Nanobody variants against the arsenical resistance operon repressor

The binder covers a patch of the Actinomycetes arsenical resistance operon repressor where helices lie beside strands and a connecting loop. The helices offer mostly small, uncharged side chains, while the strands and loop present a tryptophan, a histidine and two arginines. The binder is a nanobody of 118 residues, with three binding loops, CDR1 to CDR3.

Target sequence: MSAIAREQSTEGTQAMASGQECCSLSAGPLSSADAERSASMFKALGDPMRLRLLSHVAAQGCESVCACDLTEPLGISQPTVSHHMKRLVEAGLIVREQRGRWAHYSVVPEAFARLRQVLDLR

Starting nanobody: EVQLVESGGGLVQPGRSLTLSCAASGFTFRRYSMGWYRQAPGKQRELVAAIKGGFTEYADSVKGRFTISRDNAKNSIYLQMNSLRPEDTALYYCAREDYYDDDDNDVWGQGTQVTVSS

Predicted starting complex, target first:
């Protein structure tokens, strides 16, 4: 009698929740091009050291970070910092700015907004 | 009040080694980029090596032979010079880069002479 499968509307908490226990992507299915772009960003983030490096850059908000300041807190060498930062730049997650002798990096907020949108379940 | 004092220069034969030291005082040492520069007679002063945090840069002419290092606890930078050549003969200066302009040095030491002759 009651359309209980549709009843996710009749159990007060479940009106939002039975349908909401099965969330869906707000942006819908990805196009081939969007999947490729997003996958390259996710691959760049799929490394624990790169995540830590990114977090140090992002902790400064909109301010850039000198790469020279990233070796000590993470216990890694200059070539290792430079390698990982290059991967993050190639993925479009951060930008590099040469300031005289030393490179500085800052996050690309639009790239992170895109990643959030791709994974946005509602 | 800000001071940079170099030491360790001298006369050495080609192929030998020297270590230069620069003691800094009067500022928050670990926040600044530091460098070694040299000036040979009749030449312009040129970069030898620079260091900021854990990053270094070297002039091509000294790569593989010279090593810059820093000890924040002693407010000092060092230049290890191996395989010295007569063309390394110069007055060597310690310098502090301006905090806001990485291409500009705002404090210089008096210099220490290195002479390499056979």
């Amino acid at each position: 009698m009651s359309a209980i499968a549709r009843e996710q509307s009749t159990e007060g908490t479940q009106a939002m929740a039975s349908g909401q226990e099965c969330c869906s992507l707000s942006a819908g299915p990805l196009s081939s091009a969007d999947a490729e772009r997003s996958a390259s960003m996710f691959k760049a983030l799929g490394d624990p050291m790169r995540l830590r490096l990114l977090s140090h850059v992002a902790a400064q908000g909109c301010e850039s970070v000198c790469a020279c300041d990233l070796t000590e807190p993470l216990g890694i060498s200059q070539p290792t910092v430079s390698h990982h930062m290059k991967r993050l730049v190639e993925a479009g997650l951060i930008v590099r700015e040469q300031r005289g002798r030393w490179a500085h990096y800052s996050v690309v907020p639009e790239a992170f907004a895109r990643l959030r949108q791709v994974l946005d379940l509602r | 009040e800000v001071q940079l004092v170099e030491s360790g220069g001298g006369l050495v034969q080609p192929g030998r080694s020297l270590t230069l030291s620069c003691a800094a005082s009067g500022f928050t040492f670990r926040r600044y980029s530091m460098g070694w520069y040299r000036q040979a007679p009749g030449k312009q002063r040129e970069l030898v090596a620079a260091i900021k945090g854990g990053f270094t840069e070297y002039a091509d002419s000294v790569k593989g032979r010279f090593t810059i290092s820093r000890d924040n606890a002693k407010n000092s930078i060092y230049l290890q010079m191996n395989s010295l050549r007569p063309e390394d003969t110069a007055l060597y200066y310690c310098a502090r880069e301006d905090y806001y302009d990485d291409d500009d040095n705002d404090v210089w030491g008096q210099g220490t002479q290195v002479t390499v002759s056979s």

All structures and binding effects here are computed rather than measured, and they may be mistaken. Numbering runs sequentially along each chain and follows no antibody scheme. Residues belong to the binder unless marked as the target's.

At the start, Phe55 in CDR2 rests among the target's helices, with Gly54 and Thr56 making backbone hydrogen bonds on either side. Ser33, Ala50 and Lys52 meet target Trp102, while Tyr37, Leu47, Glu57 and Glu97 surround target Arg101. Each mutant is made from, and compared with, the best design so far, called the template.

(1) With lysine in place of Arg30 and aspartate in place of Gly53, predicted affinity is far lower. In the template, Arg30 in CDR1 forms a salt bridge with target Glu72, and Gly53 in CDR2 grazes target Cys68. The mutant cannot be placed reliably on the target. Aspartate may crowd a turn suited to glycine, but the two substitutions are not separated.

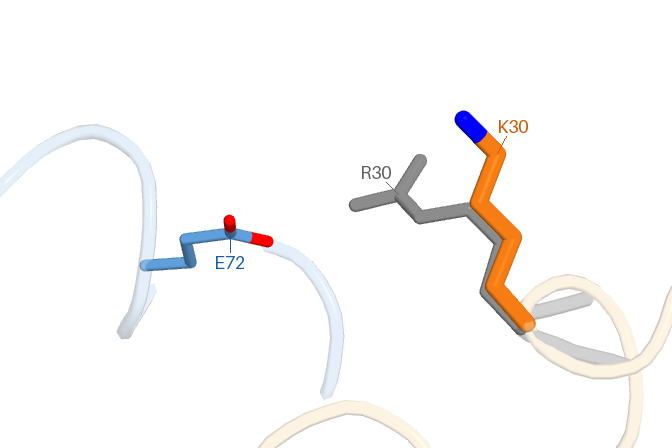
Lysine (orange) in place of Arg30 (gray), overlaid on the template's pose, with target Glu72 (blue). In every panel, a dashed line is a polar contact in that particular model; the text follows the consensus of the predictions, so the two can differ.

(2) Lysine in place of Arg30, now with alanine in place of Phe55, is far inferior by the score. The Phe55 ring lies against target Ala67, Cys68, Thr71, Gln78, Val81 and Trp102. No dependable pose emerges for the mutant. A methyl group probably leaves much of that space empty, though position 30 may share the blame.

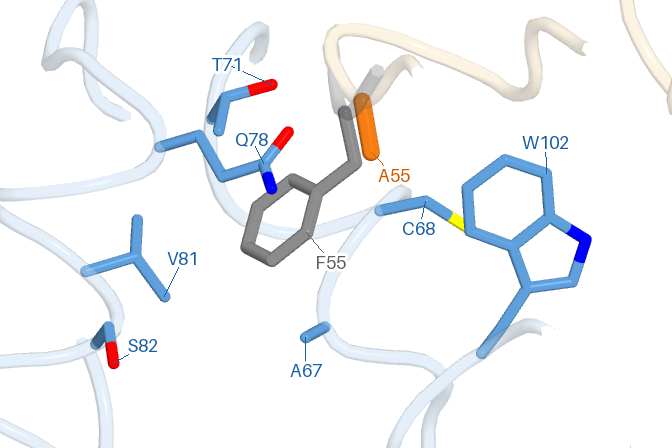
Alanine in place of Phe55, with target residues including Cys68, Gln78 and Trp102.

(3) Arginine in place of Lys52 lowers predicted affinity. This CDR2 lysine rests against target Cys66, Cys68 and Trp102, and the mutant's binding arrangement is uncertain. Since the positive charge is kept, the broader tip of arginine may be the difficulty.

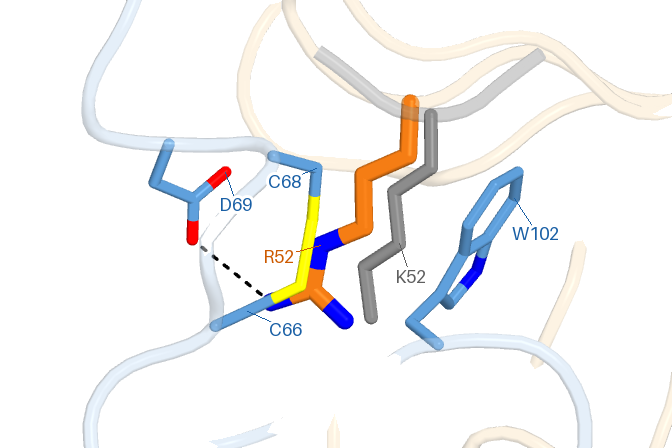
Arginine in place of Lys52, with target Cys66, Cys68, Asp69 and Trp102.

(4) Predicted affinity is much lower with leucine in place of Lys52. Again the model settles on no clear complex. Hydrophobicity alone seems insufficient beside the target's cysteines and tryptophan, where the long, unbranched lysine may fit better.

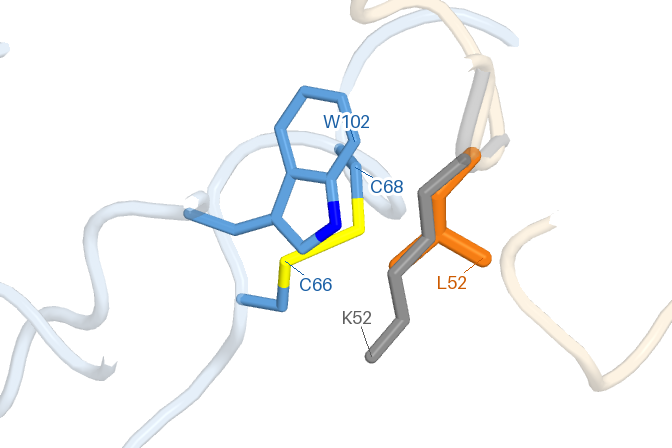
Leucine in place of Lys52, overlaid on the template's pose, with target Cys66, Cys68 and Trp102.

(5) The mutant with valine in place of Ile51 and glutamate in place of Tyr99 is superior by the score and becomes the template. Either residue at position 51 in CDR2 only brushes target Trp102. In CDR3, Tyr99 has no lasting contact, whereas Glu99 just reaches target Arg99, Gly100 and His104. Ser33 gains packing against target Trp102, and Asp103 loses its packing against target Gly100. An acid plausibly suits this basic patch, although this mutant alone cannot assign the credit.

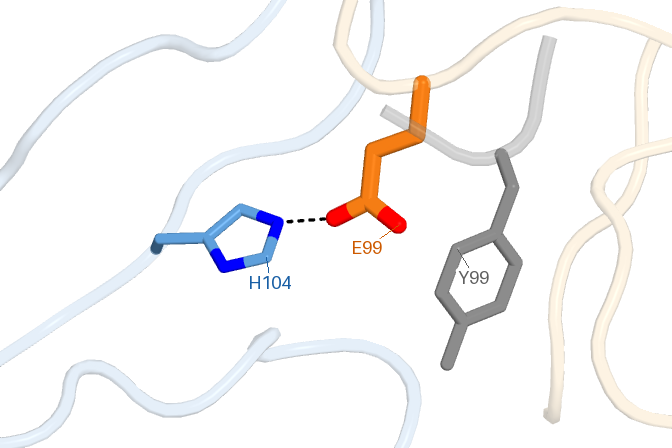
Glutamate in place of Tyr99, with target His104 and the earlier binder overlaid on the new pose.

(6) Glycine in place of Ser33 and glutamine in place of Lys52 give lower predicted affinity. Ser33 in CDR1 both packs against and hydrogen-bonds to target Trp102, and glycine does neither. Gln52 keeps the lysine's packing, and both it and Glu97 gain hydrogen bonds to that tryptophan. These apparently do not make up for losing the serine, the lysine or both.

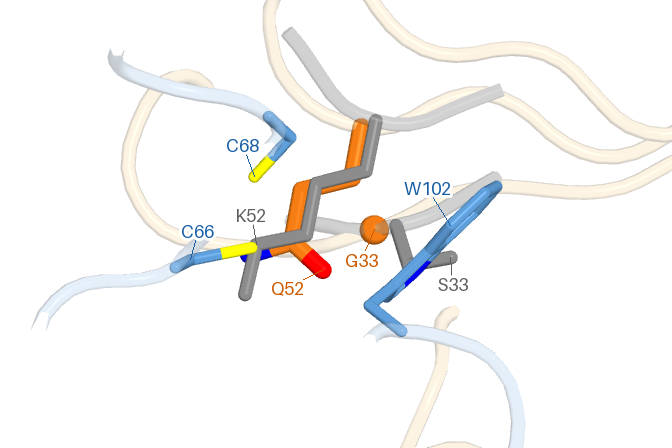
Glutamine in place of Lys52 and glycine in place of Ser33, with target Cys66, Cys68 and Trp102.

(7) With leucine in place of Asp101, predicted affinity is higher, and the substitution is carried forward. The CDR3 aspartate has no stable partner on the target, but leucine settles against target Gly100 and Arg101. Glu97 now also packs against target Arg101, and Glu99 forms a salt bridge with target Arg99. Arginine has a nonpolar stem beneath its charged tip, so leucine may cover this loop while helping nearby acids into position.

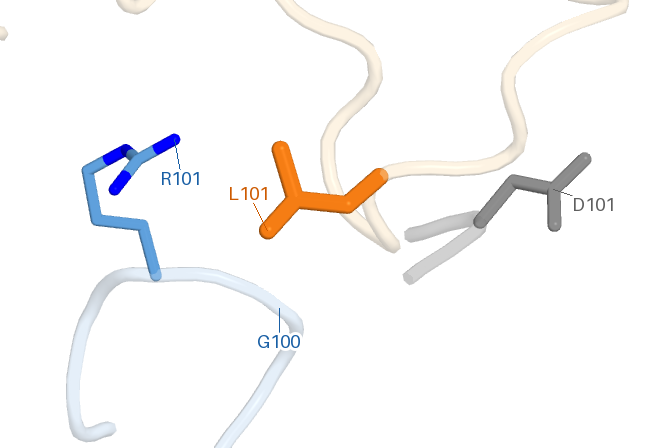
Leucine in place of Asp101, with target Gly100 and Arg101 and the earlier binder overlaid on the new pose.

(8) Putting tyrosine back in place of Glu99 is inferior by the score. The ring spreads over target Arg99, Gly100 and Arg101, but the salt bridge to target Arg99 disappears, as does the packing of Glu97 against target Arg101. This single substitution suggests that charge pairing matters more here than broad contact.

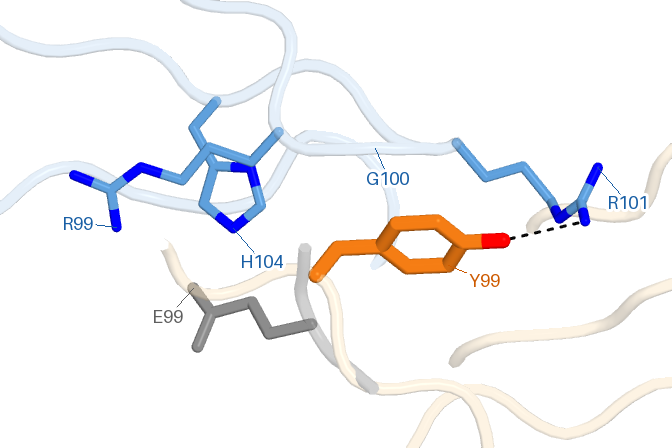
Tyrosine in place of Glu99, with target Arg99, Gly100, Arg101 and His104.

(9) Aspartate in place of Gly53 and proline in place of Tyr100 leave predicted affinity far lower. The template's Gly53 lightly touches target Cys68, and its Tyr100 in CDR3 leans on target Arg99. The mutant has no trustworthy pose. Removing glycine and adding proline both restrict the backbone, so either could distort its loop.

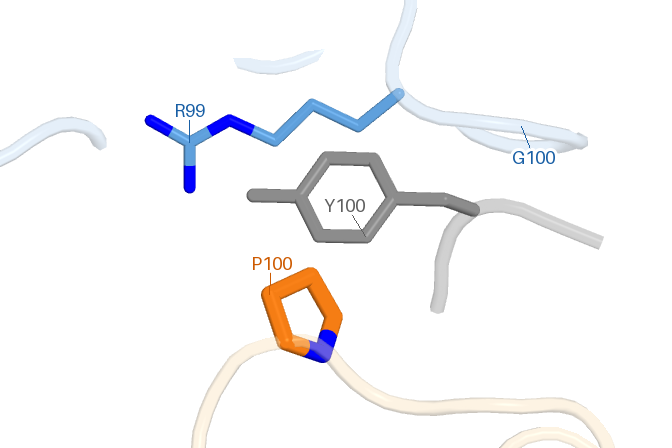
Proline in place of Tyr100, overlaid on the template's pose, with target Arg99 and Gly100.

(10) A mutant carrying isoleucine in place of Val51 and proline in place of Thr56 is greatly inferior by the score. Its placement is unresolved. Val51 only skims target Trp102, while the Thr56 backbone hydrogen-bonds to target Gln78. Proline, rigid and lacking an amide hydrogen, is the likelier cause, since the starting design accommodates Ile51.

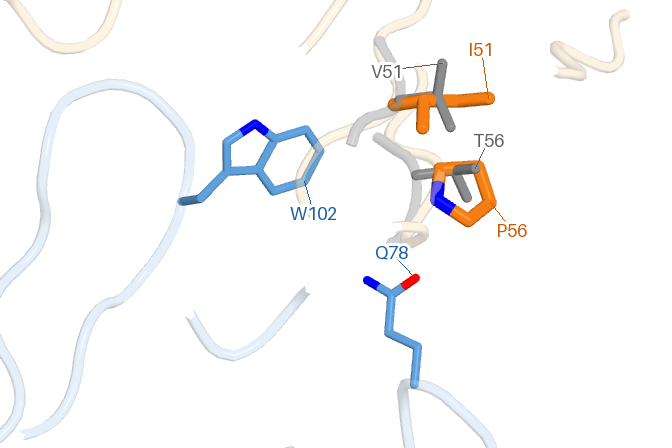
Proline in place of Thr56 and isoleucine in place of Val51, overlaid on the template's pose, with target Gln78 and Trp102.

(11) Predicted affinity is lower with glycine in place of Ser33 and serine in place of Thr56. Ser56 preserves the backbone bond to target Gln78, but Gly33 lets go of target Trp102. Glu97 and Asp102 gain contacts with that tryptophan, and Asp102 hydrogen-bonds to target His104, while CDR3 loses packing against both target arginines and the Glu99 salt bridge. Both Gly33 mutants fall behind, which points to Ser33 without isolating it.

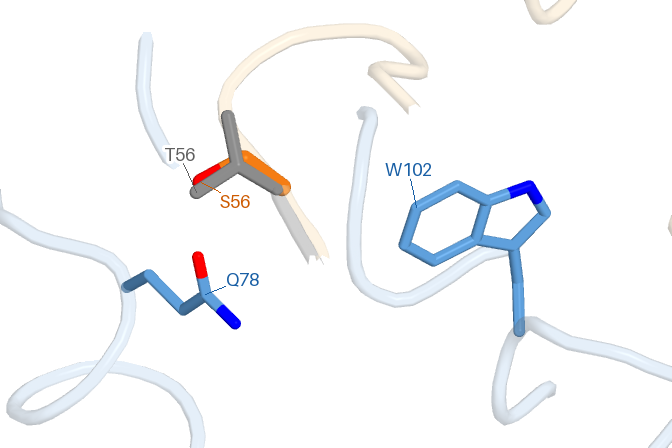
Serine in place of Thr56, with target Gln78 and Trp102.

(12) Alanine in place of Phe55, together with aspartate in place of Tyr100, is far inferior by the score. Ala55 no longer reaches target Ala67, Thr71 or Val81, and Asp100 scarcely meets target Arg99. The Glu99 salt bridge and some packing by Glu57 and Glu97 also go. Losing both rings probably loosens both sides of the interface.

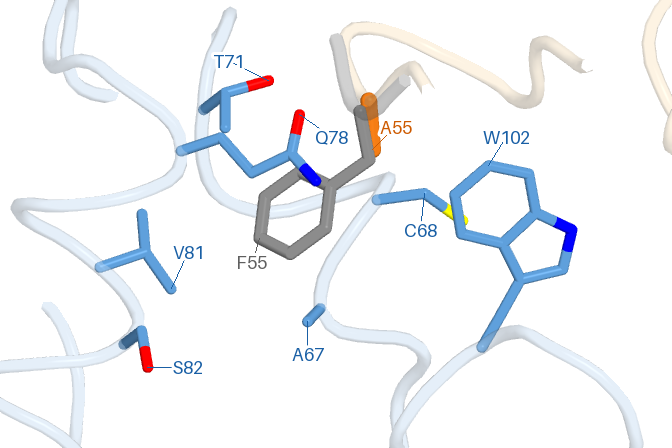
Alanine in place of Phe55, with target residues including Ala67, Thr71 and Val81.

(13) With tryptophan in place of Phe55 and lysine in place of Glu57, predicted affinity is much lower. Trp55 keeps the phenylalanine's packing and hydrogen-bonds to the backbone of target Ala67, and Tyr100 gains a hydrogen bond to target Arg99. Lys57 in CDR2 still lies against target Arg101 and Trp102 but loses the salt bridge to the arginine. Like charges side by side may outweigh the new bonds, though the larger ring could also carry a cost.

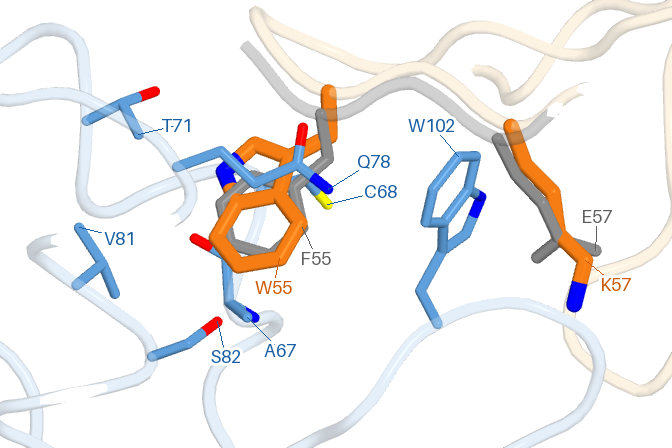
Tryptophan in place of Phe55 and lysine in place of Glu57, with target residues including Ala67, Gln78 and Trp102.

(14) Methionine in place of Lys52 and glutamine in place of Glu97 make a mutant far inferior by the score. In the template, Lys52 meets target Cys68 and Trp102, and Glu97 in CDR3 forms a salt bridge with target Arg101. The mutant yields no reliable complex. Both substitutions roughly preserve shape while removing charge, suggesting that at least one charge matters.

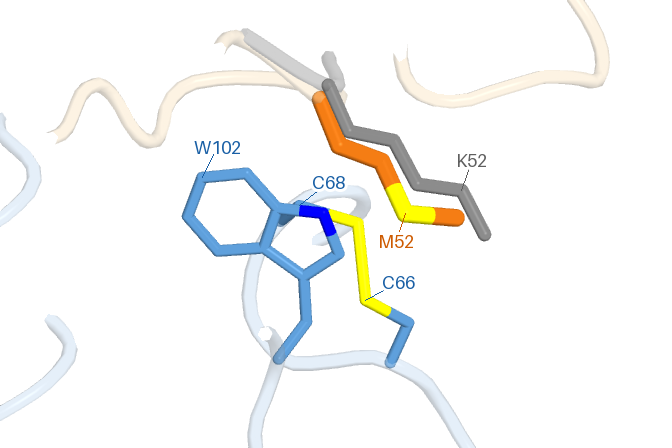
Methionine in place of Lys52, overlaid on the template's pose, with target Cys66, Cys68 and Trp102.

(15) Predicted affinity is far lower with phenylalanine in place of Glu57 and aspartate in place of Tyr100. Phe57 keeps the packing against target Arg101 and Trp102 but cannot form a salt bridge. Asp100 makes no lasting contact, Glu99 loses its salt bridge, and Glu97 loses its packing. An added acid apparently does not compensate merely by being near arginines.

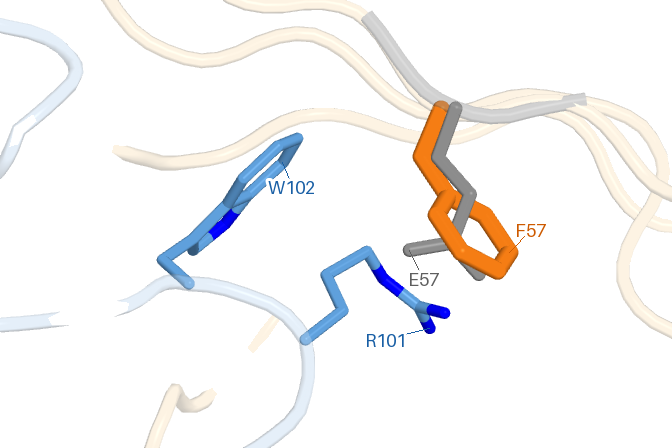
Phenylalanine in place of Glu57, with target Arg101 and Trp102.

(16) The pairing of glutamine in place of Arg30 with tyrosine in place of Ala50 is greatly inferior by the score. Arg30 has no persistent target contact in this template, whereas Ala50 in CDR2 sits against target Arg101 and Trp102. The mutant's pose is uncertain, but a bulky ring in a methyl-sized space is a plausible cause.

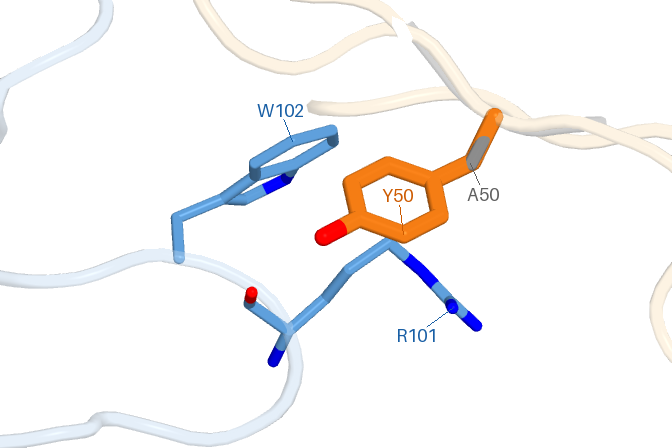
Tyrosine in place of Ala50, overlaid on the template's pose, with target Arg101 and Trp102.

(17) Glutamate in place of Asp103 and isoleucine in place of Asp106 give higher predicted affinity, and both are kept. Neither CDR3 position holds a steady contact with the target before or after, so the contacts do not explain the gain.

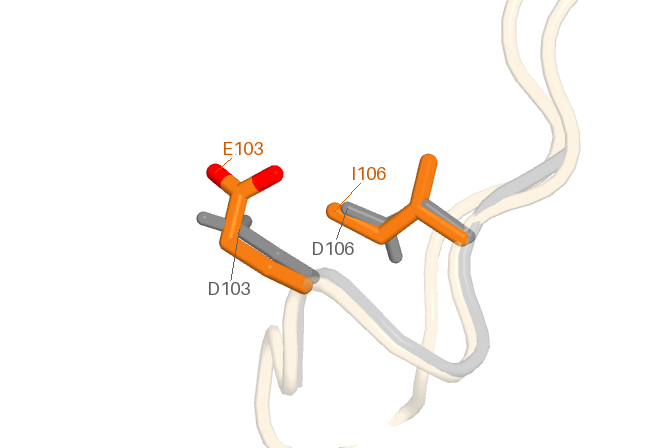
Glutamate in place of Asp103 and isoleucine in place of Asp106, with no target residue near enough to draw.

Mutant 17 is the best design overall, with far higher predicted affinity than the start. It carries Val51, Glu99, Leu101, Glu103 and Ile106, and its interface is modelled with confidence.

Final nanobody: EVQLVESGGGLVQPGRSLTLSCAASGFTFRRYSMGWYRQAPGKQRELVAAVKGGFTEYADSVKGRFTISRDNAKNSIYLQMNSLRPEDTALYYCAREDEYLDEDNIVWGQGTQVTVSS

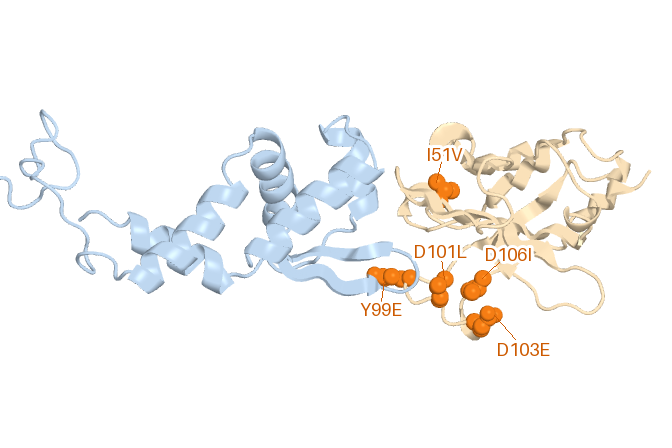
The final complex, with the target pale blue, the binder pale orange and side chains that differ from the start as orange spheres.

Against the target's helices, the predictions favor phenylalanine at binder position 55, flanked by backbone hydrogen bonds from Gly54 to target Cys68 and from Thr56 to target Gln78. Around target Trp102, they favor a small hydroxyl side chain at 33, a small residue at 50 and lysine at 52. The target's arginines appear to want both charge pairing and packing. Glu57, Glu97 and Leu101 serve target Arg101, supported by framework Tyr37 and Leu47, while Glu99 and Tyr100 serve target Arg99.

Single substitutions most directly support Lys52, Glu99 and Leu101. On the less certain evidence of paired substitutions, the predictions argue against bulk at 50, aspartate at 53, proline at 56 or 100, and removing the serine at 33, the rings at 55 and 100 or the acids at 57 and 97.